Target, small ribosomal subunit protein uS15: MSITAERKAEVIKTSATKAGDTGSPEVQVAILSERITNLTAHFKTHTKDNHSRRGLLKLVSTRRSLLDYIKKKDEARYKALLEKHNIRR

Starting design, a 78-residue minibinder: GKSVDEVKPDVGDMMDVVQEALESESPAVVEKAERLDKLLNRLLEVFAAEEYDEDYVNLVADVYAARDELIAEVRAAQ

Folding the sequences together gives this model.
């Protein structure tokens, strides 16, 4: 399940740390989390879509790496992101 | 036990095994493939939430047991 251009723009705006921020770790985590949510919902109605299942595994691994990076730089930002996106680590 | 990074590649392999096994003419093979498929979907939800507690550990054990049961059933049907 992909993300629409309109939804992506909304996610970028609500996650940006500064005006014009389209690529910060916070924005990247938010986009990944949205895609993961959409794919998880997709599996409940398309239980045998292995292409999408493999996509989920890749997205989760990418988000995990990015969160590990944020944790090393700023633990407060890391914890805020976990709470915002319901990541239970 | 296996780390999350070790389990994820195995999940990919199991999805391939399930996909082939669901085409089996053996009802027992199909039944076990469907069970593993449901467990894999539950495990993917856990990966999405990144909640790696004791329930995760138990689910992983169930996944690998179901894989082994499916493999045994496939061999028995040959």
């Amino acid at each position: 399940m992909s993300i629409t251009a309109e939804r992506k723009a909304e996610v970028i705006k609500t996650s940006a740390t500064k005006a014009g921020d389209t690529g910060s770790p916070e924005v990247q985590v938010a986009i990944l989390s949205e895609r993961i949510t959409n794919l998880t919902a997709h599996f409940k109605t398309h239980t045998k879509d292995n292409h999408s299942r493999r996509g989920l595994l890749k997205l989760v691994s990418t988000r995990r790496s990015l969160l590990d990076y944020i944790k090393k730089k700023d633990e407060a930002r890391y914890k805020a992101l976990l709470e915002k996106h319901n990541i239970r680590r | 036990g296996k780390s999350v990074d070790e389990v994820k590649p195995d999940v990919g392999d199991m999805m391939d095994v399930v996909q082939e096994a669901l085409e089996s003419e053996s009802p027992a093979v199909v039944e076990k493939a469907e069970r593993l498929d449901k467990l894999l979907n539950r495990l993917l939800e856990v990966f999405a939430a990144e909640e790696y507690d004791e329930d995760y550990v138990n689910l992983v054990a169930d996944v690998y047991a179901a894989r082994d049961e499916l493999i045994a059933e496939v061999r028995a049907a040959q």

The site on uS15 is largely helical. Target residues F43, L56 and L57 form a hydrophobic patch, bordered by T47, K48, N50, R53 and R54, with R63, R64 and the terminal I87, R88 and R89 further along. The binder meets this arginine-rich surface with its first two helices and the loop after them. All structures and binding effects described here are computational predictions, not experimental measurements.

## Variant 1: F47W and A48H

Both changes lie in binder helix 2, where F47 rests against target L57 and the A48 backbone hydrogen-bonds to target R63. With F47W and A48H applied, predicted binding is greatly reduced. No reliable complex emerges. The larger rings may crowd the interface, but their effects cannot be separated.

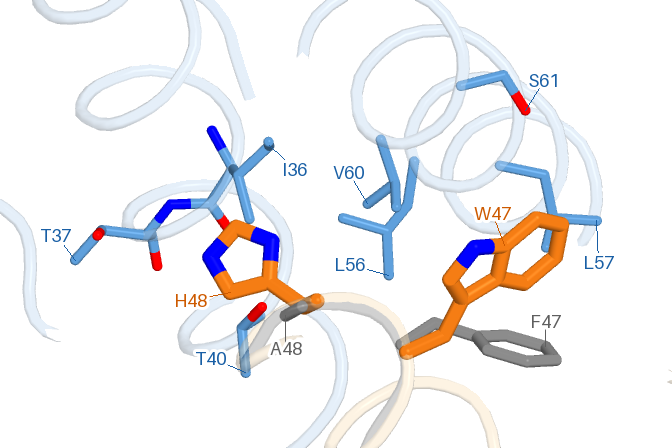
F47W and A48H overlaid on the earlier pose, with old side chains gray, new ones orange and target residues, including I36, T40, L57 and V60, blue. Throughout, dashed lines are the polar contacts of just the one model drawn; a bond that most other predictions lack is treated as absent in the text.

## Variant 2: L22Q and E50Y

Binder L22, in helix 1, touches target K48. Loop residue E50 forms salt bridges with target R63 and R89, contacts I87 and pairs with the R89 backbone. Given L22Q and E50Y, binding is expected to diminish. Q22 has no lasting contact, and Y50 lies against target R64, I87, R88 and R89 without the salt bridges. Aromatic packing probably substitutes poorly for an acid among these arginines, although L22Q may also contribute.

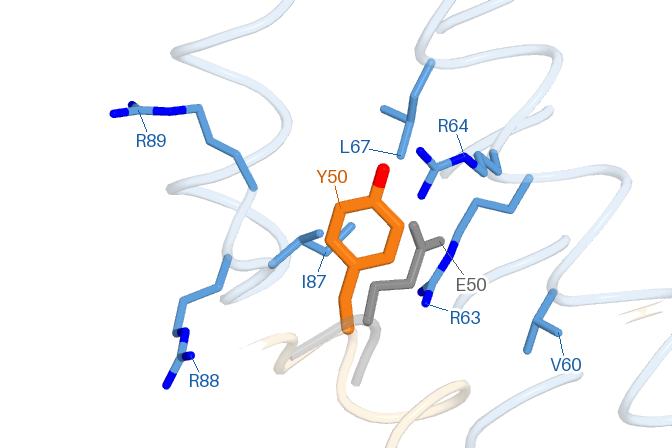
E50Y with target R63, R64, I87, R88 and R89.

## Variant 3: D5E and L44N

Binder D5, in helix 1, pairs with target R64, while L44, in helix 2, sits among target F43, R53, L56 and L57. The modelled effect of D5E and L44N is a large loss of binding relative to the running best. The binder cannot be placed with confidence. Since D5E preserves charge, the polar amide facing a hydrophobic patch is the likelier cause.

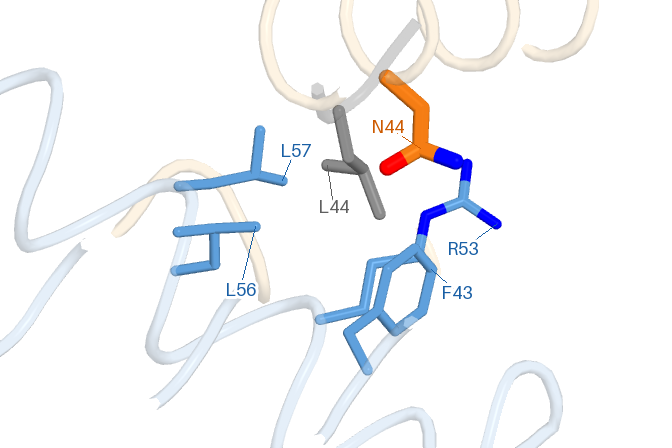
L44N with target F43, R53, L56 and L57.

## Variant 4: D37Y

Binder D37, in helix 2, forms a salt bridge with target R53. The D37Y variant is predicted to bind far less tightly than the running best. Its position on the target is uncertain; tyrosine may be too bulky for a place held by a short polar group.

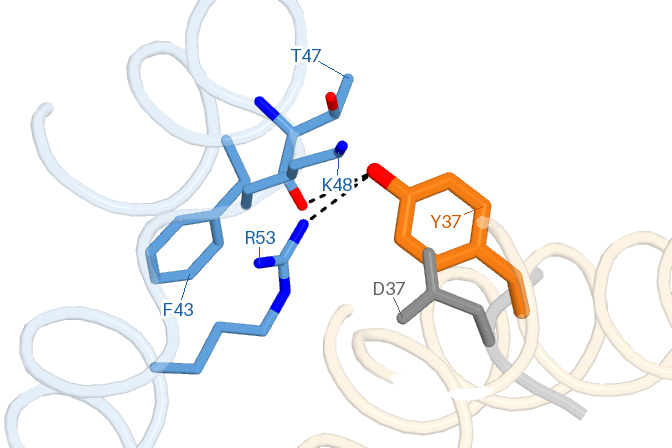
D37Y with target F43, T47, K48 and R53.

## Variant 5: M15Q and N41T

Binder M15, in helix 1, lies across target N50, R53 and R54. N41, in helix 2, hydrogen-bonds to target R53 and the T47 backbone. Together, M15Q and N41T sharply worsen computed binding, leaving no dependable arrangement. Glutamine plausibly weakens nonpolar packing, and threonine may be too short to keep both hydrogen bonds.

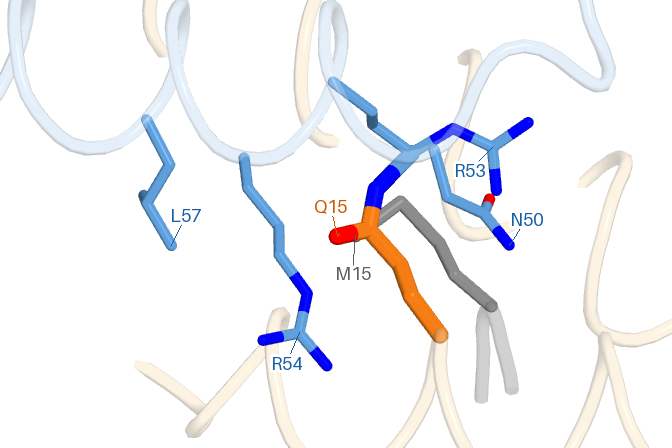
M15Q with target N50, R53, R54 and L57.

## Variant 6: Q19F and L44F

Binder Q19, in helix 1, hydrogen-bonds to target N50, and L44 covers the hydrophobic patch. For Q19F with L44F, predicted binding deteriorates severely. No trustworthy complex is available to explain this, though a lost hydrogen bond or a ring that fits the patch poorly could be responsible.

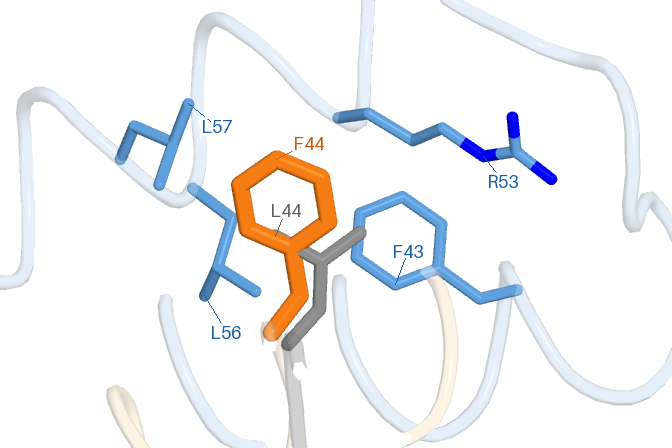
L44F overlaid on the earlier pose, with target F43, R53, L56 and L57.

## Variant 7: M15L and E51A

Binder M15 contacts target N50, R53 and R54, and loop residue E51 leans on target R88. With M15L and E51A applied, predicted binding is enhanced, and both changes are carried forward. L15 keeps a backbone hydrogen bond to target N50 and packs against R53, while A51 still touches target R88. No added contact explains the gain; the two residues may better support the bound conformation.

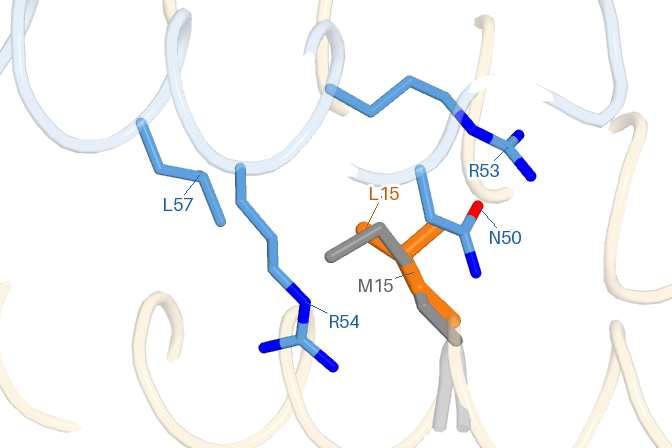
M15L with target N50, R53, R54 and L57.

## Variant 8: E23L and D37G

Binder E23, in helix 1, has no persistent target contact, whereas D37 pairs with target R53. Given E23L and D37G, binding is expected to be much diminished. No well-defined complex results. Glycine removes the side chain that reaches target R53 and may loosen helix 2, making it the stronger suspect.

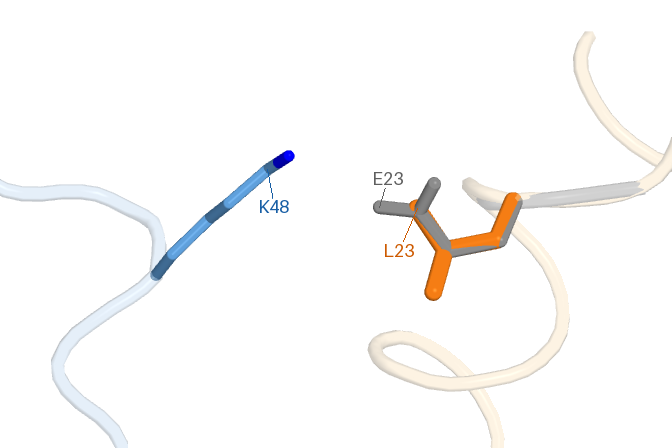
E23L overlaid on the earlier pose, with target K48.

## Variant 9: Q19Y and E50N

Binder Q19 hydrogen-bonds to target N50, and binder E50 bridges target R63 and R89. The computed effect of Q19Y and E50N is reduced binding. Y19 now only packs against target N50. The binder's new asparagine touches target I87 and hydrogen-bonds to R64 and the R88 backbone. These neutral contacts probably do not repay the lost salt bridges, though Q19Y may share the cost.

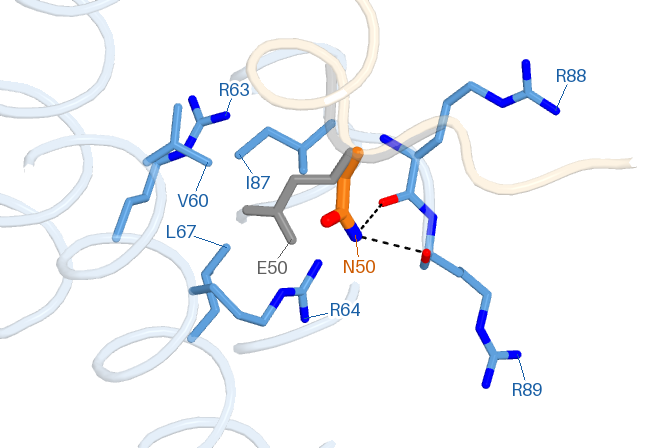
E50N with target R63, R64, I87, R88 and R89.

## Variant 10: D37N and A49I

Binder D37 pairs with target R53, and A49, at the end of helix 2, shares a backbone hydrogen bond with target R88. The variant carrying D37N and A49I is predicted to bind far more tightly and becomes the running best.

N37 hydrogen-bonds to both target R53 and the T47 backbone, while I49 keeps its backbone bond and adds packing against target R88. Elsewhere, binder E34 gains a salt bridge to target K48, and binder E45 meets target F43. Asparagine matches aspartate in size but can also donate a hydrogen bond, so compact polar geometry may matter more than charge at position 37. Neither change can be credited alone.

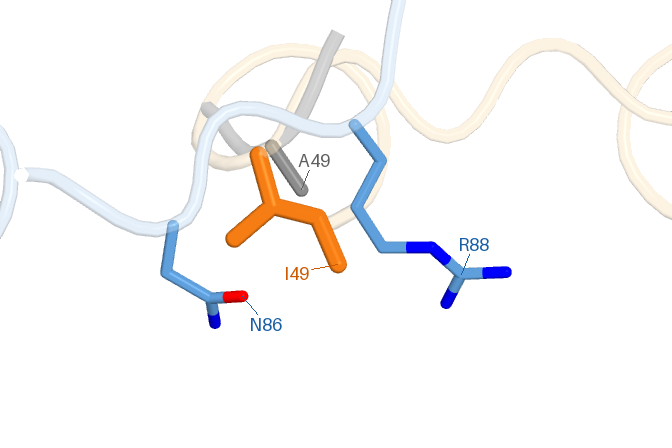
A49I with target N86 and R88.

## Variant 11: N41I

Binder N41 now touches target F43 as well as bonding to R53 and the T47 backbone. N41I greatly worsens modelled binding. Isoleucine contacts the same residues without the hydrogen bonds, and the salt bridges from binder E34 to target K48 and binder E50 to target R64 disappear. This single change suggests that packing cannot replace the amide's bonds.

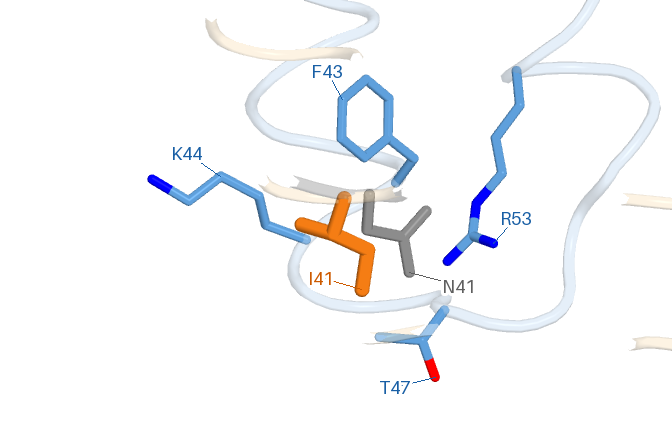
N41I with target F43, K44, T47 and R53.

## Variant 12: V11A and N41S

Binder V11, in helix 1, touches target L57, while N41 engages target F43, T47 and R53. For V11A with N41S, predicted binding deteriorates steeply. A11 has no stable contact, and S41 retains only the bond to target R53. Both side chains are probably too short to reach all their former partners.

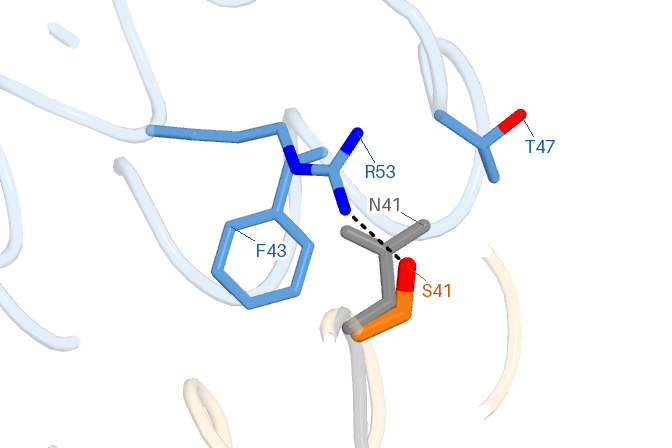
N41S with target F43, T47 and R53.

## Variant 13: E34V and L44K

Binder E34, in helix 2, pairs with target K48, and L44 occupies the hydrophobic patch. With E34V and L44K applied, computed binding is greatly reduced, and the binder has no convincing placement. Valine cannot form the salt bridge, and lysine would bring positive charge into nonpolar surroundings beside target R53; either could be costly.

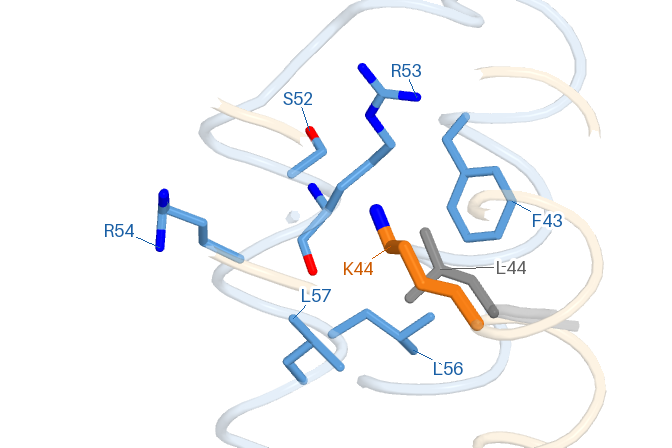
L44K overlaid on the earlier pose, with target F43, R53, L56 and L57.

## Variant 14: K8R and L44N

Binder K8, in helix 1, lies on target L57 near the like-charged R64. Binder L44 contacts target F43, R53, L56 and L57. Given K8R and L44N, much weaker binding is expected. R8 still reaches target L57, but N44 does not, although it keeps its other neighbours. As in variant 3, the likely cost is poorer hydrophobic coverage, but L44N is again not isolated.

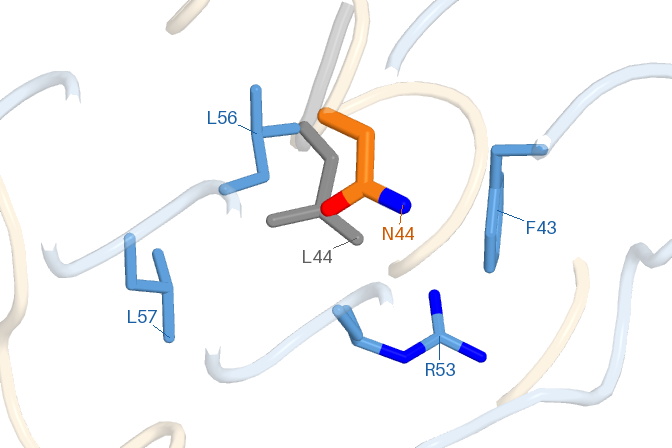
L44N beside target F43, R53, L56 and L57.

## Variant 15: G12A

Binder G12, in helix 1, hydrogen-bonds through its backbone to target R54. The predicted effect of G12A is improved binding, and the change joins the running best. A12 keeps that bond. Target R64 loses both its salt bridge with binder D5 and its unfavorable closeness to binder K8. These contacts do not clearly explain the gain; alanine may stabilize the helix.

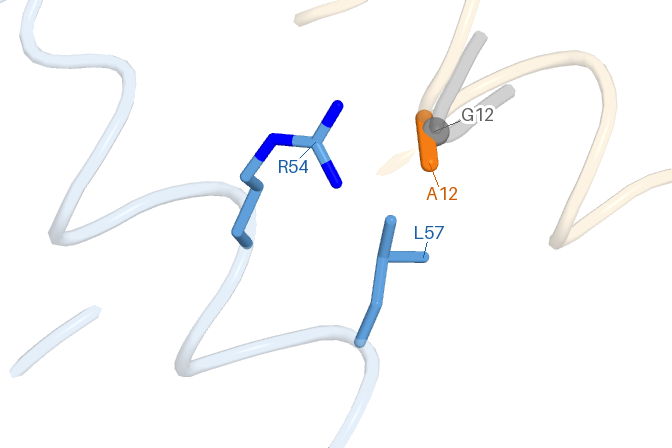
G12A with target R54 and L57.

## Variant 16: L15N and Y52T

Binder L15 rests on target R53 and bonds through its backbone to target N50, while loop residue Y52 touches target R89. The variant with L15N and Y52T is predicted to bind far less tightly than the running best. N15 contacts target N50 and hydrogen-bonds to R53, but T52 makes no sustained contact, and binder A12 loses its bond to target R54. The new polar bond apparently fails to offset these losses.

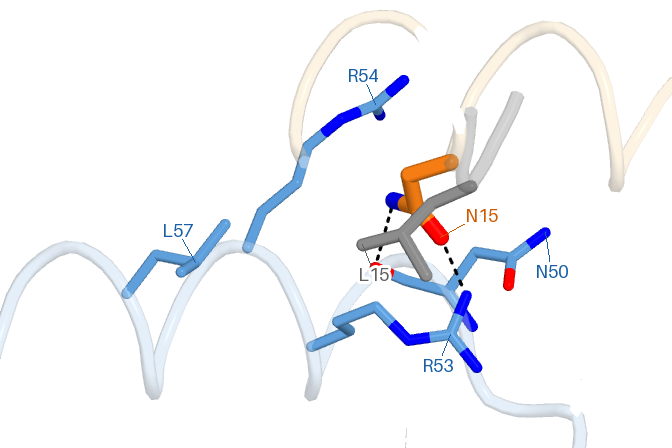
L15N with target N50, R53, R54 and L57.

## Variant 17: L44Y and F47Y

Binder L44 covers the hydrophobic patch, with F47 beside it on target L57. Together, L44Y and F47Y strongly worsen modelled binding. The tyrosines keep the same partners, but the links from binder E34 to target K48 and binder N41 to the target T47 backbone are lost. Added bulk and hydroxyl groups may disturb how helix 2 sits.

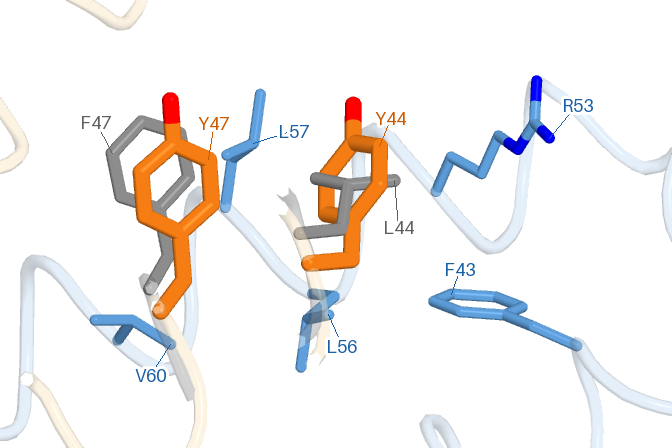
L44Y and F47Y with target F43, R53, L56, L57 and V60.

## Variant 18: E45H and A48E

In binder helix 2, E45 only grazes target T40 and K44, and the A48 backbone bonds to target R63. For E45H with A48E, predicted binding deteriorates. H45 just brushes target T40, while E48 keeps the backbone bond, packs against target I36 and T40, and hydrogen-bonds to T40. The extra contacts do not explain the decline, though partly burying a charge may carry a penalty.

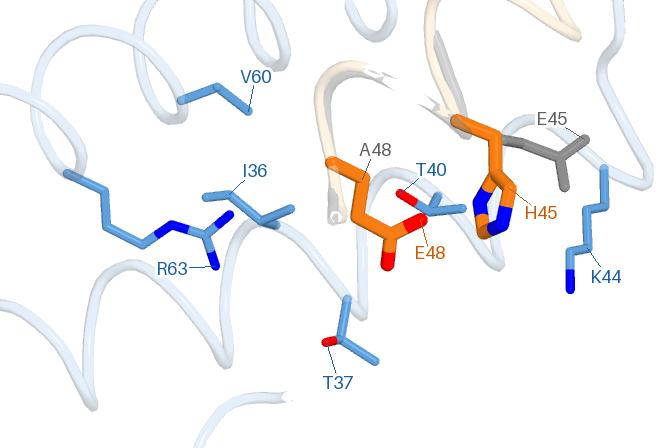
A48E and E45H with target I36, T40, K44, V60 and R63.

## The final design

The overall best is variant 15, which carries G12A, M15L, D37N, A49I and E51A. Its interface is confidently modelled, and it is predicted to bind far better than the starting design.

Final sequence: GKSVDEVKPDVADMLDVVQEALESESPAVVEKAERLNKLLNRLLEVFAIEAYDEDYVNLVADVYAARDELIAEVRAAQ

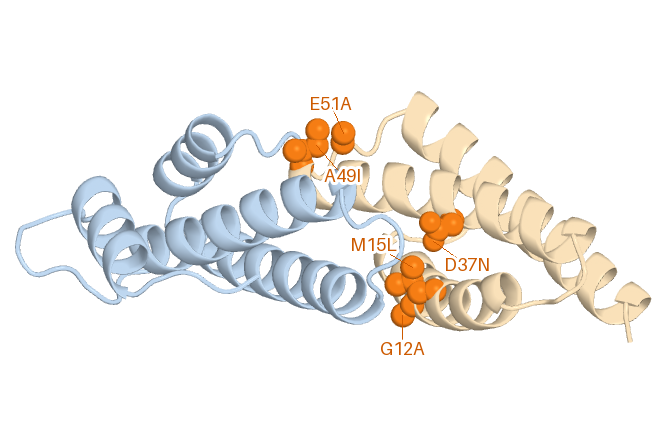
The final complex, with the target pale blue, the binder pale orange and side chains that differ from the start as orange spheres.

## What the target favors

The predictions favor a hydrophobic center, with binder L44 against target F43, R53, L56 and L57, supported by binder F47 on target L57. Every variant with a polar, charged or aromatic replacement for L44 fares far worse, although each includes a second change.

Next to that center, they favor compact amides at binder positions 37 and 41, each bonding to target R53 and the T47 backbone. Variants with tyrosine or glycine at 37, or isoleucine, threonine or serine at 41, fare poorly. In helix 1, alanine is preferred to glycine at 12, and leucine appears more suitable than an amide at 15.

Around the edge, the favored design meets basic residues with acids: binder D16 with target R54, binder E34 with target K48, and binder E50 with target R63, R64 and R89. Binder I49 and Y52 add packing against target R88 and R89, respectively. The predictions argue for keeping these contacts, and against neutralizing E50 or putting larger polar side chains at binder position 48.